# Designing a nanobody against a charged face of HypC

The site on HypC, a hydrogenase isoenzymes formation protein from Clostridia, poses an awkward chemical problem. Its strands and loops scatter a few hydrophobic side chains among lysines and acids, so a binder has to find surface to bury while accommodating charges that are well solvated by water. All structures and binding outcomes described here were computed, and none was measured.

Target sequence: MCIAVPVKVLSVYENEALIEFSGIKKKVNTSLIDNLKVGDYVLLHAGCAIEKVDKYKAEETLKLFNIISEEM

Starting nanobody: QVQLVETGGGSVQAGDSLTLSCAASERIESIYDIGWYRQVPGKEREPVAALSVSDDRKNYADSVEGRFTISRDNAKNTMYLRMSSLKPEDTAVYYCAAITRKSPDIFDQYWGQGTQVTVSS

Folding the sequences together gives this model.
Amino acid sequence: MCIAVPVKVLSVYENEALIEFSGIKKKVNTSLIDNLKVGDYVLLHAGCAIEKVDKYKAEETLKLFNIISEEM
Amino acid sequence: QVQLVETGGGSVQAGDSLTLSCAASERIESIYDIGWYRQVPGKEREPVAALSVSDDRKNYADSVEGRFTISRDNAKNTMYLRMSSLKPEDTAVYYCAAITRKSPDIFDQYWGQGTQVTVSS
Repeated sequence: MCIAVPVKVLSVYENEALIEFSGIKKKVNTSLIDNLKVGDYVLLHAGCAIEKVDKYKAEETLKLFNIISEEM
Repeated sequence: QVQLVETGGGSVQAGDSLTLSCAASERIESIYDIGWYRQVPGKEREPVAALSVSDDRKNYADSVEGRFTISRDNAKNTMYLRMSSLKPEDTAVYYCAAITRKSPDIFDQYWGQGTQVTVSS
């Protein structure tokens, strides 16, 4: 089952963005999102950014992912 | 391997302008993206401006849009961040960054050592 993951936007292109998750940088499709800005967070699902997310909520969610990963 | 060196930081008053420079060890034309980040103590480094080298496409964080301008001079192998209408909340260590593409799906990021910008009210 795929989980939508909040990721930080590093660079913005026409219908793509470079994002960062756990130190890894990837290009993802962002054609579904208008007015994306550097520093925004987006939910990533199946290689596509599906919506913008609140920075606070994104950071809290990422903290939970990091805690779970470290305990495993 | 890209080496980056920032210069131009300093202390200024609110409303002032300041331009940061970043010299690169590789030709800017061979870099995938260039950008500027900033970090306030106790917080994560955050991106403020990015420039796609192939088409000169620029993008800014909401907090700085309209006030900051990223640019480059390929002949001088240097990238810039022009900061105008500076505010005390712009106080941070500023880092330039270069993103290189190792393969179609793999990107590396390189950092300078940072330069302090302090804005007094």

Residues are numbered sequentially along each chain, not by an antibody scheme. In the starting model, the nanobody's CDR1 loop hydrogen-bonded to target Ser11, Tyr13 and Lys27, CDR2 met target residues 11 to 14 and 36 to 38, and CDR3 lay over target Leu18, Lys25 and Lys27. Framework acids paired with target Lys8, Lys37 and Lys55. This design was the first lead, and each variant was made from the current lead.

## Variant 1

With Tyr32Gln, Arg57Lys and Asp105Glu, predicted binding was weaker than for the starting design. Binder Tyr32 had hydrogen-bonded to target Lys27, which glutamine only grazed. Binder Arg57 had rested against target Tyr13 and Glu14, whereas lysine found no lasting partner. Position 105 stayed marginal with either acid. Either lost interaction could account for the decline.

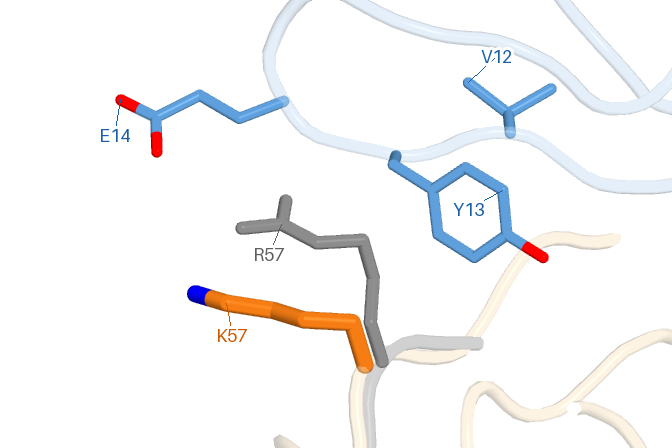
Arg57Lys, with the old side chain in gray, the new one in orange, and target Val12, Tyr13 and Glu14 in blue. These views use one predicted model apiece and draw its polar contacts as dashes; the discussion ignores those that don't recur across predictions.

## Variant 2

Arg57Asn, Asn59Tyr and Gln109Lys together lowered predicted affinity. Binder Asn59 had hydrogen-bonded to the backbone of target Leu36 and Val38. The nanobody now docked differently, with Tyr59 against target Phe21, Ile24 and Lys26, Asn57 skimming target Ala46 and Gly47, and position 109 detached from target Lys25. Losing the backbone bonds may have released the original arrangement.

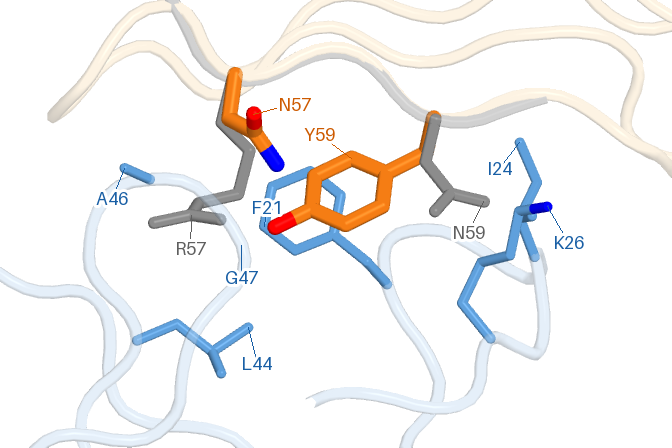
Asn59Tyr and Arg57Asn near target Phe21, Ile24, Lys26, Ala46 and Gly47, with the old binder laid onto the new pose.

## Variant 3

The combination of Asp33Asn, Asn59Thr and Phe107Trp was predicted to be strongly deleterious. No reliable docking emerged, so only the old contacts could be read. Binder Asp33 had hydrogen-bonded to target Ser11 and Tyr13, Asn59 had held the target backbone, and Phe107 had covered target Leu18, Lys25 and Lys27. With three contact points altered at once, none could be singled out.

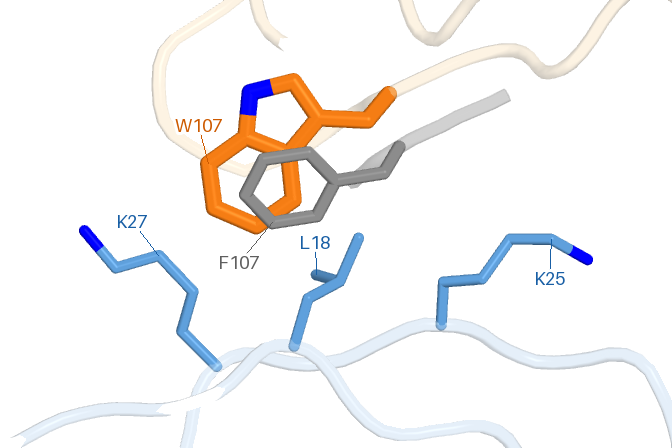
Phe107Trp laid onto the earlier pose, beside target Leu18, Lys25 and Lys27.

## Variant 4

Phe107Trp alone raised predicted affinity, and this variant became the current lead. Tryptophan lay against the same target residues as phenylalanine had: Leu18, Lys25 and Lys27. Its larger ring probably covered the leucine and the hydrocarbon stems of the lysines more fully. The result also pointed to the changes at binder positions 33 and 59, separately or together, as the trouble in variant 3.

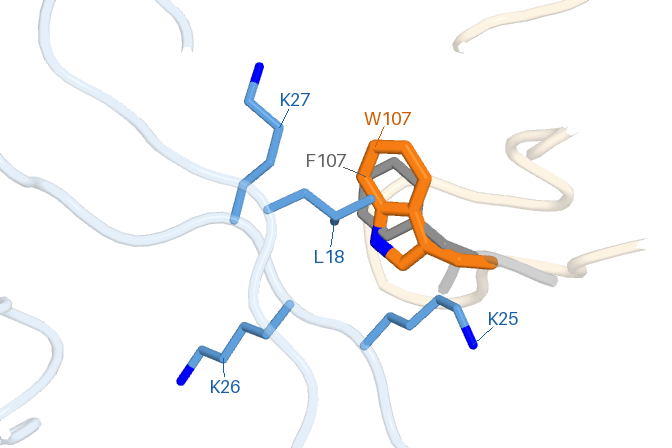
Phe107Trp with target Leu18, Lys25, Lys26 and Lys27.

## Variant 5

Adding Asp55Lys, Pro104Gln and Gln109Ser made predicted binding much weaker. The complex could no longer be modelled with confidence. Of the three binder residues replaced, only Gln109 had engaged the target steadily, through packing and a hydrogen bond with Lys25. Serine may have been too short to do the same, although that change was not isolated.

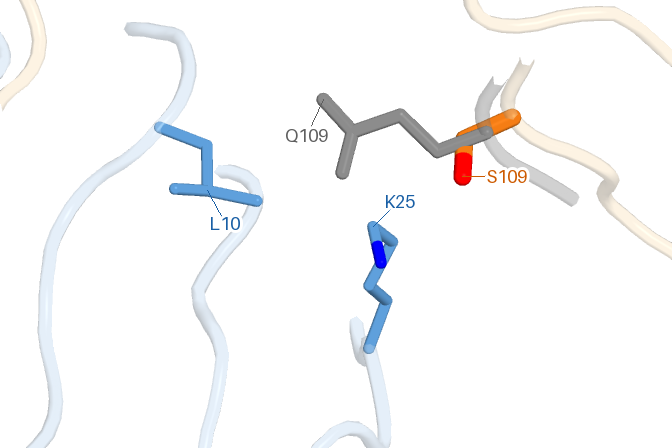
Gln109Ser superimposed on the earlier pose, with target Leu10 and Lys25.

## Variant 6

Ser52Trp, Arg101Glu and Pro104Gln were expected to hurt binding badly as a set. In the current lead, binder Ser52 touched target Tyr13, Arg101 sat near the like charge of target Lys27, and Pro104 had no regular partner. The variant had no dependable placement, and the old contacts did not explain why.

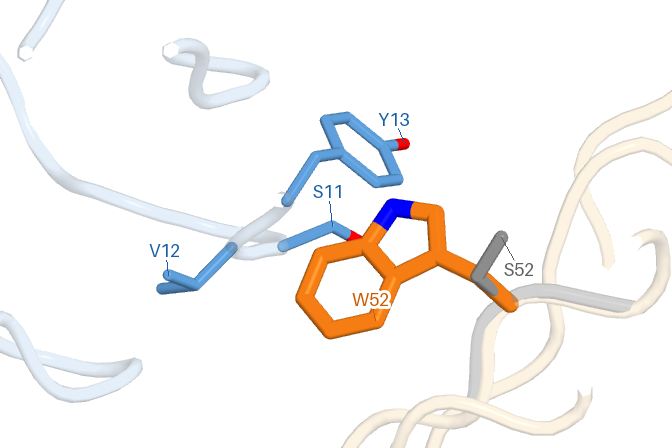
Ser52Trp placed in the earlier pose, near target Ser11, Val12 and Tyr13.

## Variant 7

Ser52Trp, Asp55Lys and Pro104Gln gave stronger predicted binding, and all three were carried forward alongside Trp107. Where serine had touched only target Tyr13, binder Trp52 spanned Tyr13 and Glu14, while binder Arg57 gave up its packing on that tyrosine. Binder positions 55 and 104 made no persistent contact before or after.

A broad aromatic face on this target loop was the most visible explanation, but the gain belonged to the set. Each of these changes had also appeared in variant 5 or 6, so their effects seemed to depend on their company.

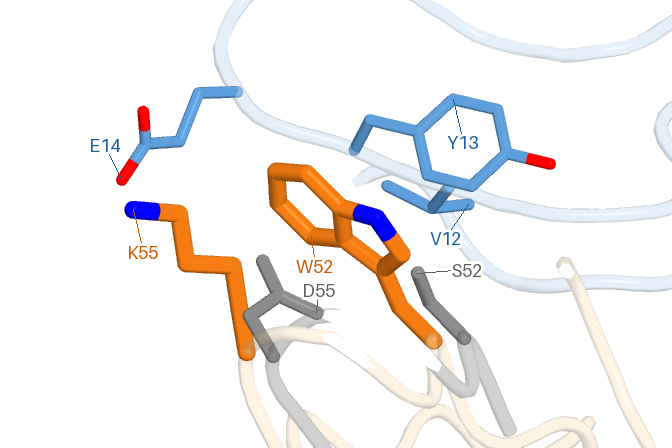
Ser52Trp and Asp55Lys with target Val12, Tyr13 and Glu14.

## Variant 8

After the single change Ile99Phe, predicted affinity was much lower. Phenylalanine kept isoleucine's contact with target Leu18 and also reached target Lys25. However, binder Trp107 lost its packing on that lysine, and binder Tyr32 lost its hydrogen bond to target Lys27. The ring appeared to win its extra contact by crowding out more useful ones.

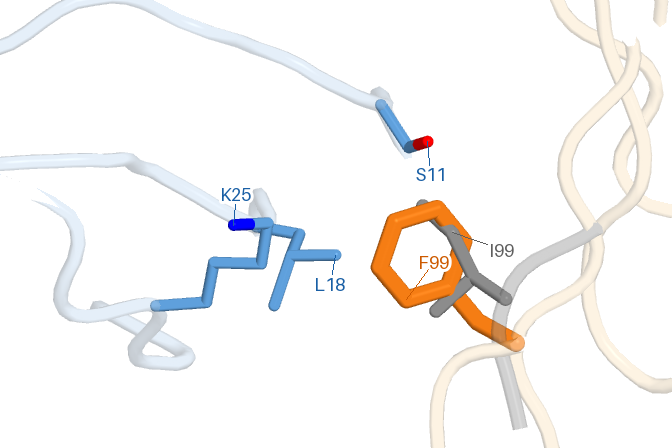
Ile99Phe with target Ser11, Leu18 and Lys25.

## Variant 9

The reversions Trp52Ser, Gln104Pro and Trp107Phe sharply weakened predicted binding. They removed the tryptophans lying on target Tyr13 and Glu14 and on target Leu18, Lys25 and Lys27, and no convincing complex remained. This variant differed from the starting design only by Asp55Lys, which suggested that this binder lysine was no asset by itself.

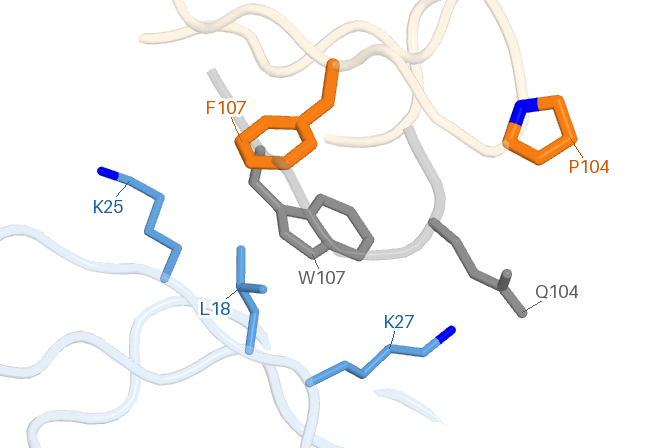
Trp107Phe and Gln104Pro overlaid on the earlier pose, with target Leu18, Lys25 and Lys27.

## Variant 10

Ile99Leu was predicted to be deleterious. Leucine still met target Leu18, and binder Pro47, Ala50 and Ala61 gained contacts with target Leu10, Ser11 and Val38, respectively. Binder Arg101 also no longer sat close to target Lys27. Against these apparent gains, binder Trp107 again came away from target Lys25. Because both replacements at position 99 shared that loss, isoleucine's branched shape may have helped to seat the tryptophan.

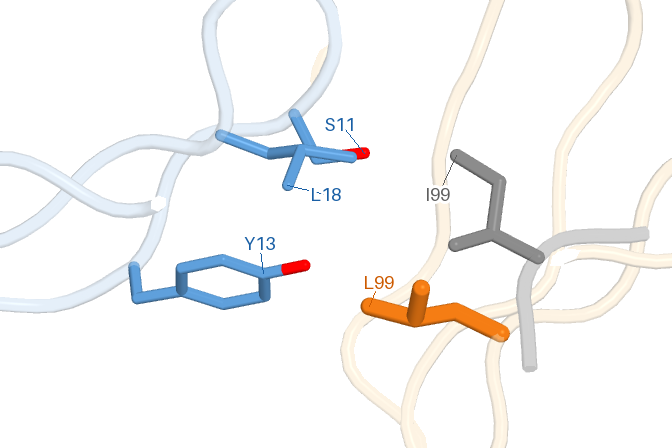
Ile99Leu with target Ser11, Tyr13 and Leu18.

## Variant 11

With Asp33Ser, Asn59Tyr and Ile99His, predicted affinity fell steeply. The binding geometry became uncertain. Plausibly, serine could not reproduce the aspartate's bonds to target Ser11 and Tyr13, tyrosine could not replace an amide against the backbone of target Leu36 and Val38, or polar histidine suited target Leu18 poorly.

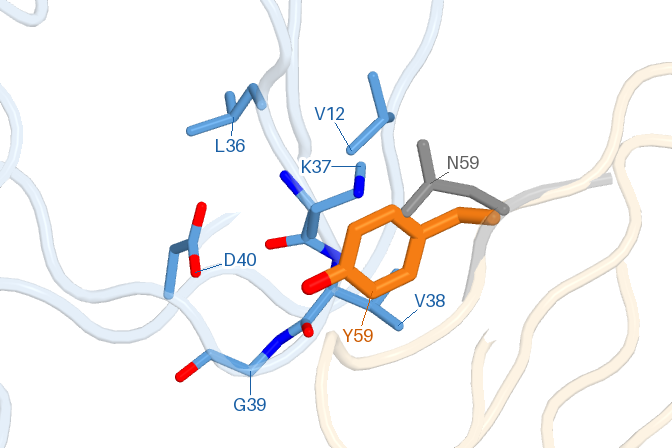
Asn59Tyr set into the earlier pose, with target Val12 and Leu36 through Asp40.

## Variant 12

Asp33Trp, Trp52Arg and Trp107Met left predicted binding far weaker. The model offered no trustworthy new contacts. The changes put a bulky ring where a small acid had bonded to target Ser11 and Tyr13, and exchanged the flat rings over target Tyr13 and Leu18 for flexible chains. Any of these could have spoiled the fit.

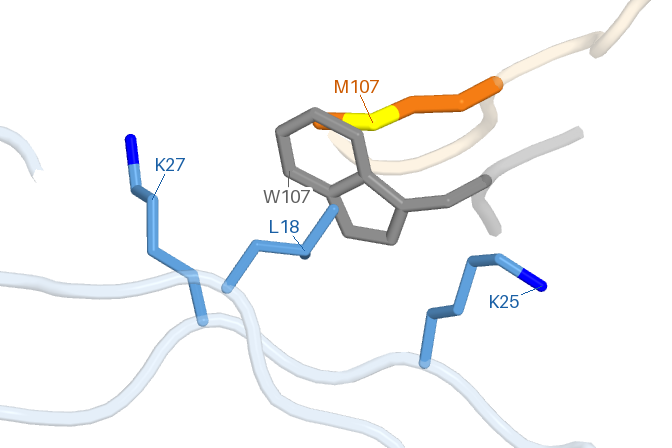
Trp107Met laid onto the earlier pose, near target Leu18, Lys25 and Lys27.

## Variant 13

Together, Tyr32Thr, Asp33Asn and Trp52Arg were expected to hurt considerably. All three original binder residues had lain against target Tyr13, with Tyr32 also bonding to target Lys27, and without them the nanobody found no clear position. Stripping several partners from one tyrosine was a likely cause. Even asparagine, though similar in size to aspartate, removes the charge and turns one hydrogen-bond acceptor into a donor.

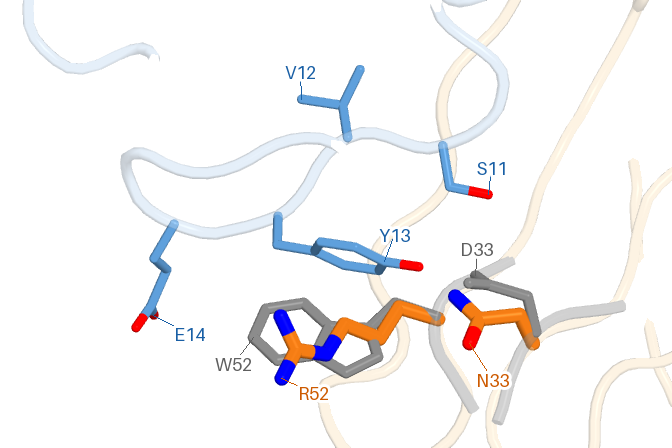
Trp52Arg and Asp33Asn superimposed on the earlier pose, with target Ser11 through Glu14.

## Variant 14

Ile31Phe, Lys58Thr and Arg101Glu were predicted to be beneficial, and the variant became the current lead. None of the new side chains touched the target consistently. However, the positive charge of binder Arg101 near target Lys27 was gone, and binder Asp105 now lay against target Lys26 and hydrogen-bonded to the backbone of Lys27.

Reduced repulsion may have let CDR3 settle onto this lysine-rich strand. Arg101Glu had also been part of unsuccessful variant 6, so it was no guarantee of a gain, and indirect contributions from the other two changes remained possible.

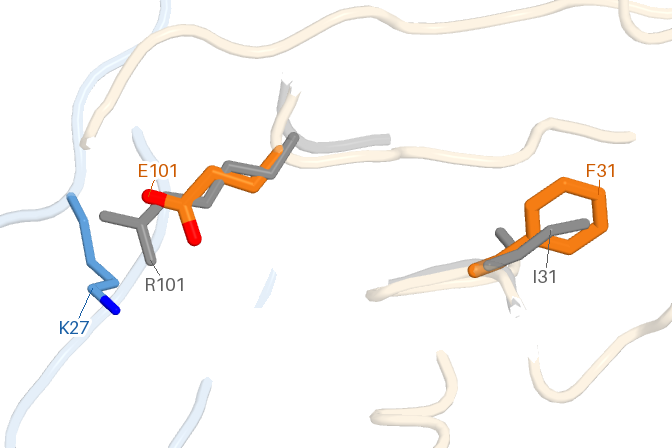
Arg101Glu and Ile31Phe with target Lys27.

## Variant 15

Tyr32Trp, Asn59Lys and Gln109Tyr produced a much lower predicted affinity. Each replaced a hydrogen-bonding residue, whose target partners had been Lys27, the backbone of Leu36 and Val38, and Lys25, respectively. No credible docking survived. In the old geometry, binder Lys59 would also have brought a positive charge close to target Lys37, a possible further penalty.

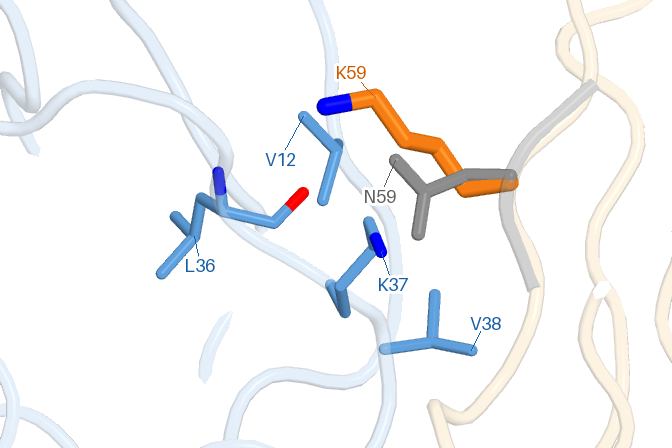
Asn59Lys placed in the earlier pose, beside target Val12, Leu36, Lys37 and Val38.

## Variant 16

On its own, Trp52Ser made predicted binding far weaker. Removing the ring that covered target Tyr13 and Glu14 was enough to leave the docking unresolved, which isolated the importance of binder Trp52 in the current lead. Serine had supported a defined complex in the starting design, so this dependence probably reflected the other changes accumulated since.

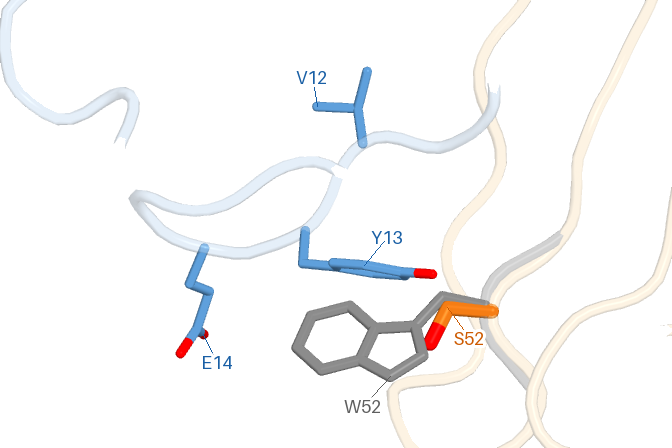
Trp52Ser overlaid on the earlier pose, with target Val12, Tyr13 and Glu14.

## Variant 17

The set Asp33Met, Trp52Asn and Asp105Tyr was predicted to be highly deleterious. It removed two partners of target Tyr13, along with the acid that had engaged target Lys26 and Lys27, and gave no reliable complex. In light of variant 16, losing the tryptophan might have sufficed, so the cost of replacing either aspartate could not be judged.

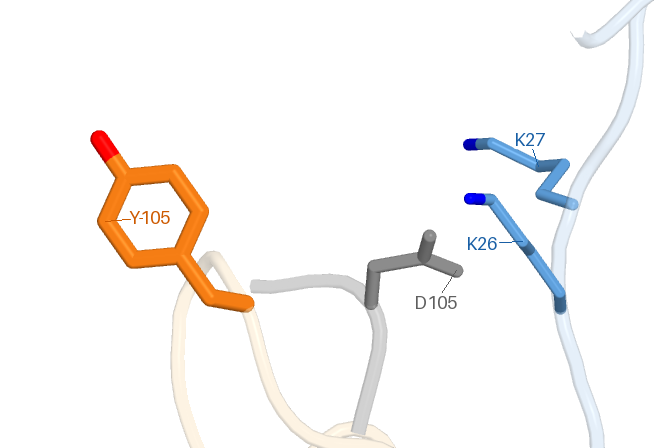
Asp105Tyr set into the earlier pose, near target Lys26 and Lys27.

## Variant 18

With Tyr32Trp, Asp33Ile and Asp105Pro, predicted affinity was far below that of the current lead. The nanobody could not be placed with any assurance. Its old residues had hydrogen-bonded to target Ser11, Tyr13 and Lys27. Isoleucine and proline side chains cannot form such bonds, and proline also constrains a loop, so lost polar contacts and an altered CDR3 shape were both plausible causes.

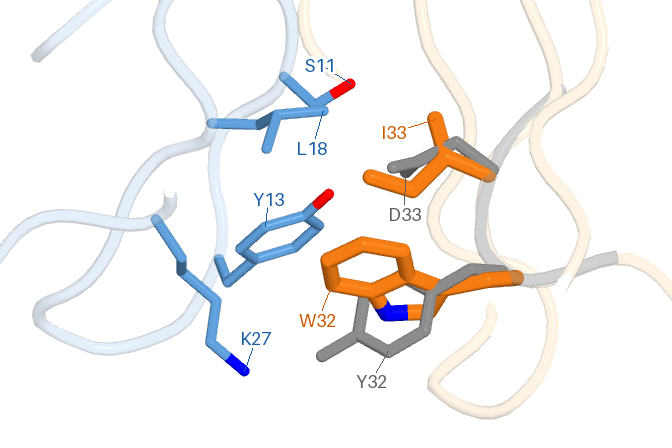
Asp33Ile and Tyr32Trp laid onto the earlier pose, with target Ser11, Tyr13, Leu18 and Lys27.

## The final design and what the target wants

The best design was variant 14, which carried Ile31Phe, Ser52Trp, Asp55Lys, Lys58Thr, Arg101Glu, Pro104Gln and Phe107Trp. Its predicted binding was much stronger than that of the starting nanobody, and its interface was modelled with moderate confidence.

Final sequence: QVQLVETGGGSVQAGDSLTLSCAASERIESFYDIGWYRQVPGKEREPVAALWVSKDRTNYADSVEGRFTISRDNAKNTMYLRMSSLKPEDTAVYYCAAITEKSQDIWDQYWGQGTQVTVSS

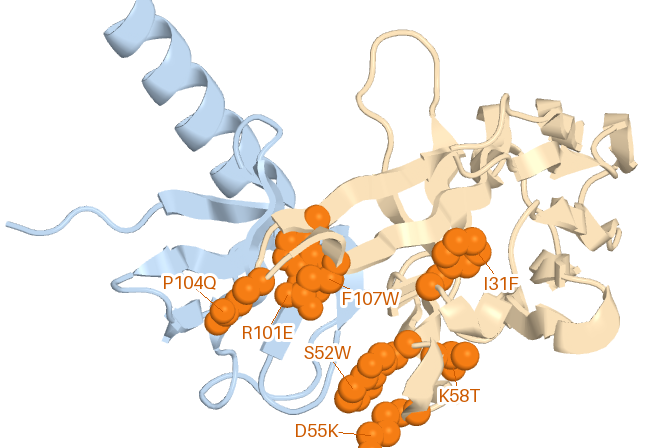
The whole final complex, with the target in pale blue, the binder in pale orange and side chains that differ from the start as orange spheres.

The predictions favored broad aromatic side chains at two binder positions: Trp52 on target Tyr13 and Glu14, and Trp107 across target Leu18, Lys25 and Lys27. Single changes supported both, as they did isoleucine over leucine or phenylalanine at binder position 99.

Around these, the preferred designs kept the binder's hydrogen-bonding residues: Tyr32 for target Lys27, Asp33 for target Ser11 and Tyr13, Asn59 for the backbone of target Leu36 and Val38, and Gln109 for target Lys25. These were only ever changed in groups, so their individual worth was less certain. The same caution applied to binder Arg57, which paired with target Glu14, and to an acidic CDR3 bearing Glu101 and Asp105. Framework Glu44, Asp62 and Glu65 formed salt bridges with target Lys8 or Lys37 and were never varied.

The predictions argued against shrinking the tryptophans, adding bulk at position 99 or replacing several hydrogen-bonding residues at once, and more tentatively against positive charge beside target Lys27. New contacts appeared to be a poor trade when they disturbed the packing of binder Trp107.